# Reading the interface of a minibinder against a DNA polymerase III delta subunit-like protein

The target is a bacterial DNA polymerase III delta subunit-like C-terminal domain-containing protein: MKLLLLHGPAIETSRRKLQELKKQFNLDSVVVFDSEASAGQVVADFLTVPMFSEKRLIIWENPSEVFTLPTTNDQLPATMVLWFDREVDVKKWPGYEPLFFPEAKEVSVFPFLDFLAAKDQKAFLEMEKFKKAGFDIHYLLTMAFYLLRSLAVTPKNAPDFVRKKLARQRTRFSMEDVKNLYKDLLEIDFKIKSGLLEQSQAEFLLVNKFLK

The starting design is a 64-residue, three-helix minibinder: MKKLDLEGKTPEEKLEILKEYIEELIDDLEEGKIDDDEFDELALYLIKHFEDDEIAEYMESIFD

Folding the sequences together gives this model.
């Protein structure tokens, strides 16, 4: 049992680490708290002793409060993971082993999708990073389709930070916009496969359709 | 919901079928004829027509 603090800008990497940790536990032994949970709720759950000494994992995403666990020198009753979508001052959580996830140096899906959803021209800069890394237009199309699906319907098991992000992003897109973007992306894919668009033209057009 | 049938279709026919399909999915979602789970399954099904499932699964793992 241990106390971990995952933080930093490389969200994809830190989320992957969380998935690896979850795989070490039975599904019903994992509890996830979001930013709206109180420290009292989280501490009470942490101190709950399972009847048959099952391993437990508690994840608290973007904790709203700084808190102290009432621990002794004895074994911890559960594994506690604090997860942040940003870099934080680890000194506020003494006793936690910090794992820092620095900004990805090559490519990251979140900045590109975030700029697309914000209708921000910086999406072109993120697209250029993918191009330089050797990804083709079909990779970008897949990411854009996933974004459109998520704008229409929140993914079933979306973490709290994703749900809040999507709620904000949806203020920029009507369902008619989503429908038209789906059709536009289908046309871009068809034109590439038919030789009517070159890859660089399709990349520009994809981003420009979101920017309007 | 109409079944999506792309077998034996030309690229042009596939394009028009897919455009009609997504238009109907979104209209049905707005009208309450399908729920969020049904739309989600069908929308993810469309992604498989454009790219490798690995990318879709990766994206899903970081959003879900």
């Amino acid at each position: 049992m241990k106390l971990l603090l995952l933080h930093g800008p490389a969200i994809e990497t830190s989320r992957r680490k969380l998935q690896e940790l979850k795989k070490q536990f039975n599904l019903d032994s994992v509890v996830v708290f979001d930013s709206e949970a109180s420290a009292g709720q989280v501490v009470a759950d942490f101190l709950t002793v399972p009847m048959f000494s099952e391993k437990r994992l508690i994840i608290w995403e973007n904790p709203s409060e700084v808190f102290t666990l009432p621990t002794t020198n004895d074994q911890l009753p559960a594994t506690m993971v604090l997860w942040f979508d940003r870099e934080v001052d680890v000194k506020k959580w003494p006793g936690y082993e910090p794992l820092f996830f620095p900004e990805a140096k090559e490519v990251s899906v979140f900045p590109f999708l975030d700029f697309l959803a914000a209708k921000d021209q910086k999406a072109f800069l993120e697209m250029e990073k993918f191009k330089k890394a050797g990804f083709d237009i079909h990779y970008l199309l897949t990411m854009a389709f996933y974004l459109l699906r998520s704008l229409a319907v929140t993914p079933k098991n979306a973490p709290d930070f994703v749900r809040k992000k999507l709620a904000r992003q949806r203020t920029r897109f009507s369902m008619e916009d989503v429908k038209n973007l789906y059709k536009d992306l289908l046309e871009i894919d068809f034109k590439i496969k038919s030789g009517l668009l070159e890859q660089s033209q399709a990349e520009f057009l994809l981003v420009n359709k979101f920017l309007k | 919901m109409k079944k999506l049938d792309l077998e034996g279709k030309t690229p042009e026919e596939k394009l028009e079928i897919l455009k009609e399909y997504i238009e109907e999915l979104i209209d049905d979602l707005e009208e309450g004829k399908i729920d969020d789970d049904e739309f989600d399954e069908l929308a993810l099904y469309l992604i498989k027509h454009f790219e490798d499932d690995e990318i879709a699964e990766y994206m899903e793992s970081i959003f879900d």

The target site is mostly helical. It offers aromatic side chains (Phe145, Tyr146, Tyr182, Phe190) and aliphatic ones (Val153, Leu186), alongside charged Arg149, Lys179, Lys183 and Glu187. All structures and changes in binding here come from computation, not experiment. Each variant is built on the running best, and residues belong to the binder unless marked as the target's.

## p.Ala43Asp

Q: Ala43, in helix 2, rests against target Arg149. Does aspartate leave predicted binding unchanged?

A: No, it goes down. Asp43 forms a salt bridge with target Arg149 and a hydrogen bond to target Tyr182, but these may not repay the cost of stripping water from a carboxylate.

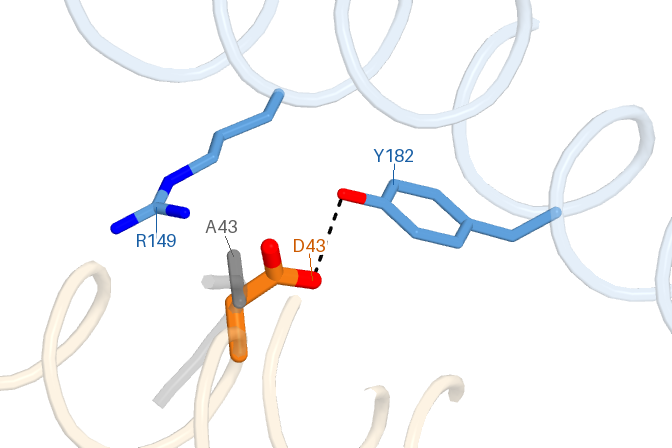
p.Ala43Asp beside target Arg149 and Tyr182, with the old side chain gray, the new one orange and target residues blue. Each close-up shows one of several predicted models, with close polar atoms joined by dashes; a bond that most other predictions lack is treated as absent in the text.

## p.Glu12Lys + p.Ile22Leu

Q: In helix 1, Glu12 touches target Phe190 and Ile22 touches target Tyr182. With lysine and leucine there, would the modelled binder hold more firmly?

A: No, far less firmly. No reliable pose emerges, so contacts cannot separate the charge reversal from the change in branching.

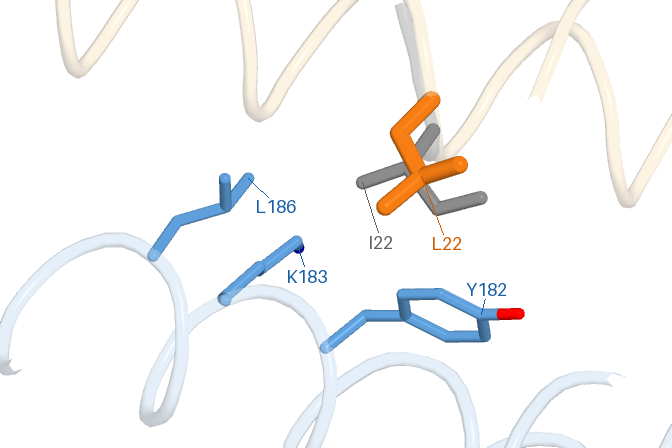
p.Ile22Leu near target Tyr182, Lys183 and Leu186.

## p.Leu29Phe + p.Met59Phe

Q: Leu29, in helix 1, meets target Val153, while Met59, in helix 3, meets target Val109, Met143 and Tyr146. Do two phenylalanines reduce predicted binding?

A: Yes, they reduce it. Phe29 adds target Met175, and Phe59 trades target Val109 for target Tyr139 and Thr142. Ile26 loses target Val178 and Tyr182, suggesting that the added bulk disturbs nearby packing.

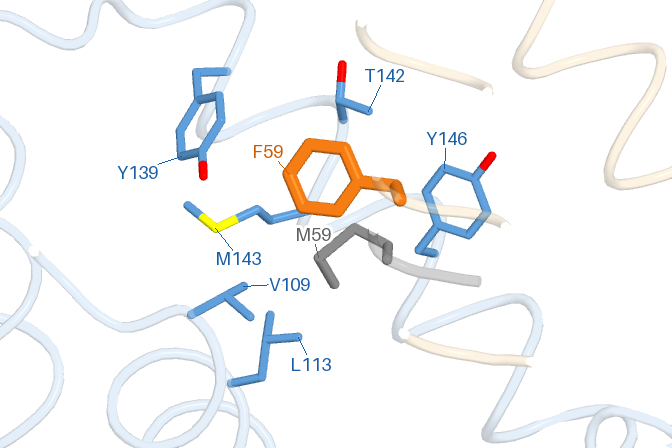
p.Met59Phe among target Val109, Tyr139, Thr142, Met143 and Tyr146.

## p.Glu12Val

Q: Glu12 lies against target Phe190. What consequence does valine have for computed binding?

A: It becomes much weaker. Val12 still touches that ring, so local contacts do not explain the drop. Both variants that remove Glu12 fare badly, hinting that its negative charge matters.

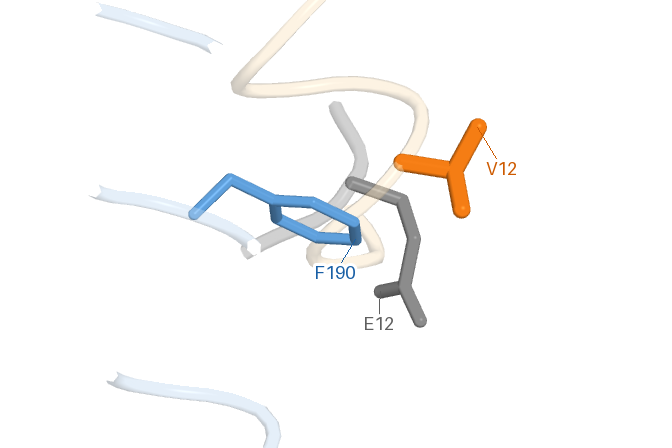
p.Glu12Val beside target Phe190.

## p.Ile55Val

Q: Ile55, in helix 3, contacts target Tyr139 and Thr142. Would switching to valine improve predicted binding?

A: No, it is a lateral change. Val55 keeps both partners and adds target Met143, so the missing methyl group seems dispensable.

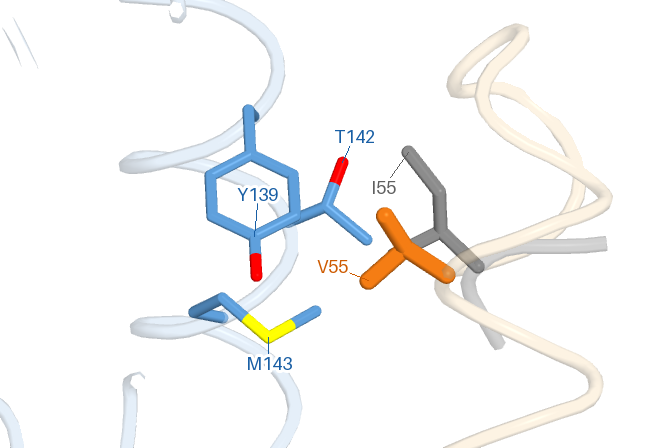
p.Ile55Val with target Tyr139, Thr142 and Met143.

## p.Lys19Tyr + p.Phe39Leu

Q: Lys19, in helix 1, touches target Lys183 and pairs with target Glu187. Phe39, in helix 2, covers target Ala152 and Val153. Can the tyrosine and leucine variant out-bind the running best in the model?

A: No, it falls far short and cannot be placed with confidence. Losing the salt bridge, the ring at 39 or both could be responsible.

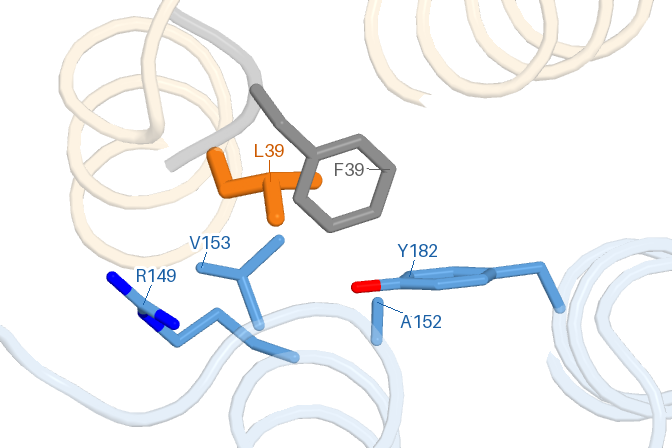
p.Phe39Leu near target Arg149, Ala152, Val153 and Tyr182.

## p.Glu23Asp + p.Asp37Asn

Q: Glu23, in helix 1, touches target Lys179 and pairs with target Lys183, while Asp37, in helix 2, only grazes target Lys156. Does shortening the first and neutralizing the second leave predicted binding unchanged?

A: No, it drops sharply, and the pose is uncertain. A shorter acid might miss its lysine partner, but neither edit is tested alone.

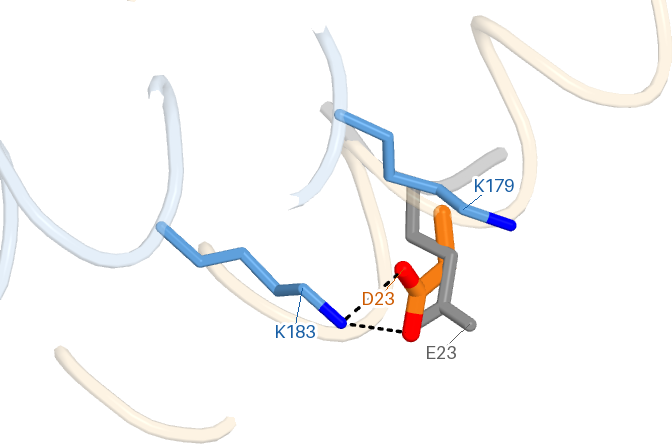
p.Glu23Asp with target Lys179 and Lys183.

## p.Asp40Arg

Q: Asp40, in helix 2, forms a salt bridge with target Arg149. With arginine instead, would the binder be expected to hold more firmly?

A: Yes, more firmly, and this variant replaces the starting design as the running best. Arg40 makes a backbone hydrogen bond to target Arg149, lies along target Val153 and Lys156, and hydrogen-bonds to the backbone of target Thr154. These contacts may outweigh the lost bridge, or the acid may simply suit this spot poorly.

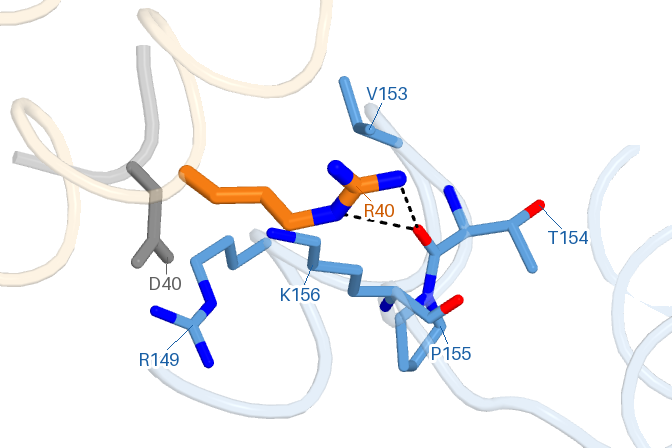
p.Asp40Arg beside target Arg149, Val153, Thr154 and Lys156.

## p.Arg40Gly + p.Glu51Leu

Q: Arg40 reaches target Val153, Thr154 and Lys156, and Glu51, in helix 2, hydrogen-bonds to target Thr142. Do glycine and leucine reduce predicted binding?

A: No, they increase it, and both are carried forward. Gly40 keeps only the backbone bond to target Arg149, while Leu51 settles against target Thr142 and Phe145. A nonpolar side chain plausibly suits that ring better than an acid does, though the two edits' contributions cannot be separated.

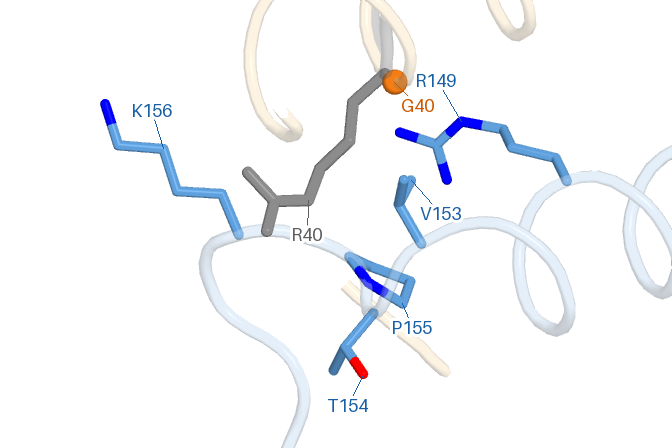
p.Arg40Gly beside target Arg149, Val153, Thr154 and Lys156.

## p.Leu51Phe

Q: Leu51 sits on target Thr142 and Phe145. What does phenylalanine do to computed binding?

A: Essentially nothing, so leucine stays. Phe51 keeps target Phe145 and exchanges target Thr142 for target Leu186 and Asp189, apparently an even trade.

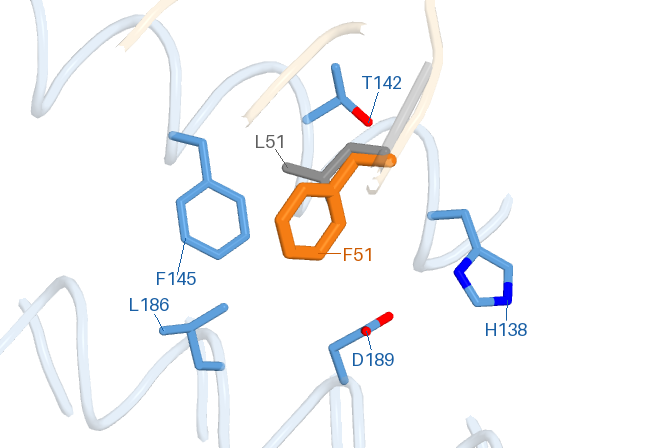
p.Leu51Phe among target Thr142, Phe145, Leu186 and Asp189.

## p.Ala43Asp, alongside Gly40 and Leu51

Q: Ala43 still contacts target Arg149. Would aspartate improve predicted binding in this new background?

A: No, it is a large setback. Asp43 touches and hydrogen-bonds to target Tyr182, but neither it nor Leu44 now contacts target Arg149. Losses in two backgrounds suggest that this position suits a small, uncharged residue.

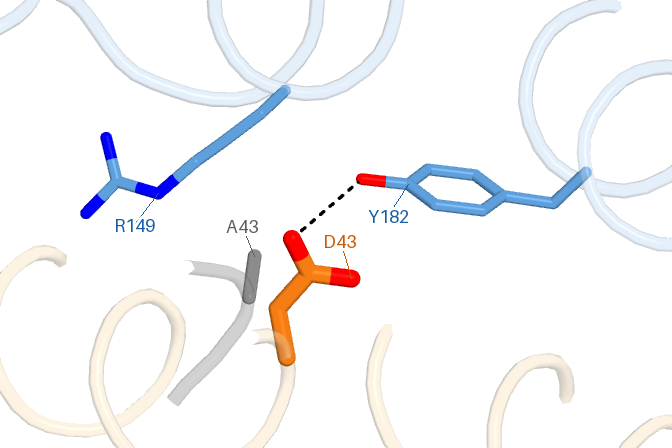
p.Ala43Asp with target Arg149 and Tyr182.

## p.Ile22Val

Q: Ile22 leans on target Tyr182. Is the valine variant predicted to out-bind the running best?

A: No, it roughly ties and is not kept. Val22 retains the contact, so a smaller hydrophobic group appears sufficient.

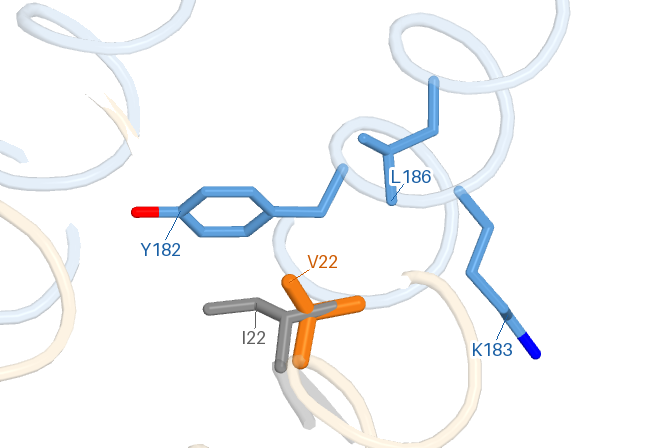
p.Ile22Val near target Tyr182, Lys183 and Leu186.

## p.Leu44Trp

Q: Leu44, in helix 2, touches target Tyr146 and Arg149. Does tryptophan leave modelled binding unchanged?

A: No, it goes down. Trp44 gains no new partners, and Ile47 loses target Tyr146, perhaps crowded out by the larger side chain.

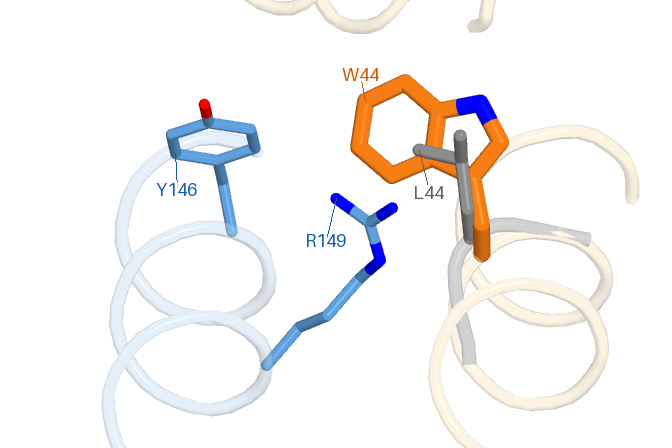
p.Leu44Trp with target Tyr146 and Arg149.

## p.Asp27Trp

Q: Asp27, in helix 1, forms a salt bridge with target Lys179. Would tryptophan give a firmer predicted hold?

A: No, about as firm as before, and aspartate stays. Trp27 finds no lasting partner on the target, which suggests that the bridge contributes little.

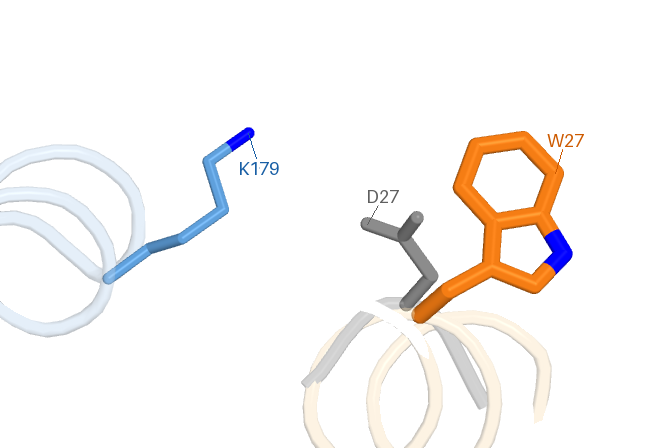
p.Asp27Trp near target Lys179.

## p.Ile47Arg

Q: Ile47, in helix 2, nestles against target Phe145 and Tyr146. Does arginine reduce predicted binding?

A: Yes, greatly. Arg47 keeps only target Phe145, and both Gly40 and Ala43 lose target Arg149. A long, positive side chain probably fits poorly in this hydrophobic patch beside another arginine.

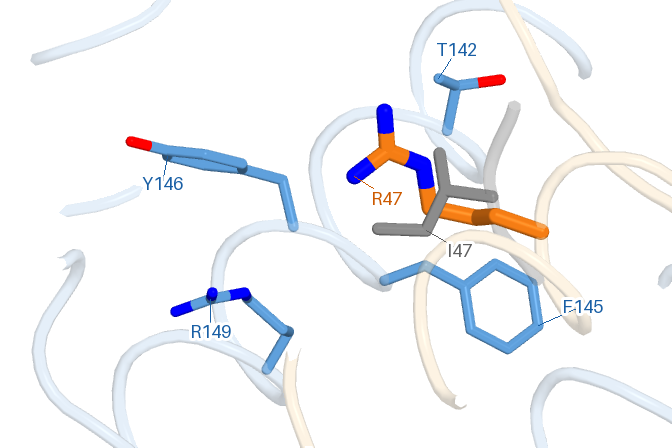
p.Ile47Arg among target Thr142, Phe145, Tyr146 and Arg149.

## p.Ile22Trp

Q: Ile22 has one partner, target Tyr182. What consequence does tryptophan have for computed binding?

A: Little or none, so isoleucine stays. Trp22 adds target Phe145 and Leu186, but Ile26 loses target Val178 and Tyr182, and the changes may cancel. Such tolerance of size points to Lys12 as the likelier problem in p.Glu12Lys + p.Ile22Leu.

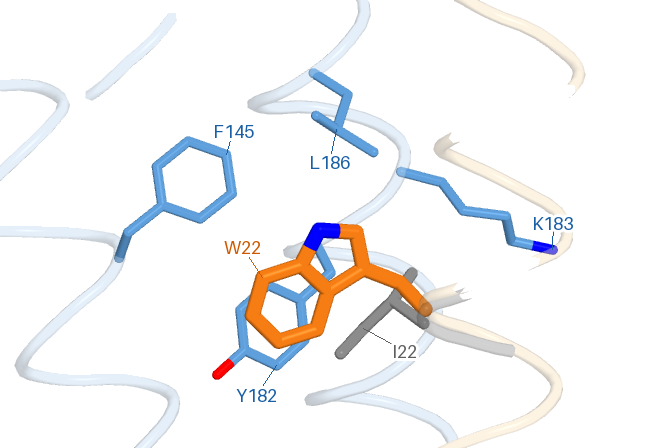
p.Ile22Trp among target Phe145, Tyr182, Lys183 and Leu186.

## p.Phe50Ala + p.Ile55Ala

Q: Phe50, in helix 2, now only brushes target Lys193, while Ile55 contacts target Tyr139 and Thr142. Would swapping both for alanine improve predicted binding?

A: Yes, it is a large improvement, and both edits are kept. Ala50 makes a backbone hydrogen bond to target Lys193, and Ala55 retains target Thr142. Leu46 gains target Tyr182, Leu51 gains target Asp189 and Tyr58 gains target Tyr139, although Leu44 and Ile47 lose target Tyr146. Less bulk may let the helices settle differently, but neither edit can be credited alone.

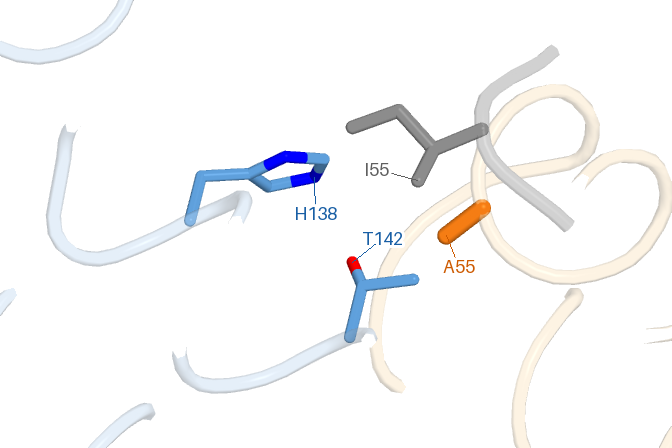
p.Ile55Ala near target His138 and Thr142, with the old binder laid onto the new pose.

## The resulting design

The overall best carries p.Asp40Gly + p.Phe50Ala + p.Glu51Leu + p.Ile55Ala. It is predicted to bind far better than the start, with a confidently modelled interface.

Its sequence is: MKKLDLEGKTPEEKLEILKEYIEELIDDLEEGKIDDDEFGELALYLIKHALDDEAAEYMESIFD

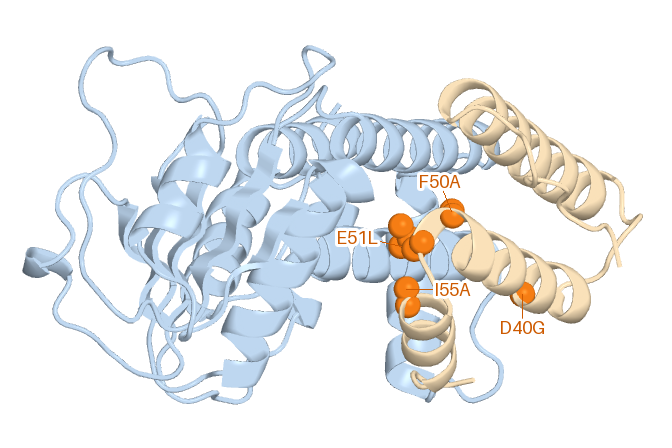
The whole final complex, with the target pale blue, the binder pale orange and side chains that differ from the start as orange spheres.

## What this target wants from a binder

Along helix 1, the predictions favor hydrophobic Leu15, Leu18, Ile22 and Ile26 facing the target's Tyr182, Leu186 and Phe190, with room for different sizes at 22. They favor keeping Glu12 and, on the weaker evidence of paired edits, the salt bridges from Lys19 and Glu23. The bridge from Asp27 appears optional.

Along helix 2, they favor small, uncharged Ala43 and moderately sized Leu44 against target Arg149, and nonpolar residues at 47 and 51 against target Phe145. Phe39 is probably worth keeping. The better-ranked designs have arginine or glycine at 40, each with a backbone bond to target Arg149, and the best pairs alanines at 50 and 55.

The predictions argue against aspartate at 43, arginine at 47, tryptophan at 44, and phenylalanines at 29 and 59 together. On this surface, an added salt bridge or a larger side chain does not by itself bring better predicted binding.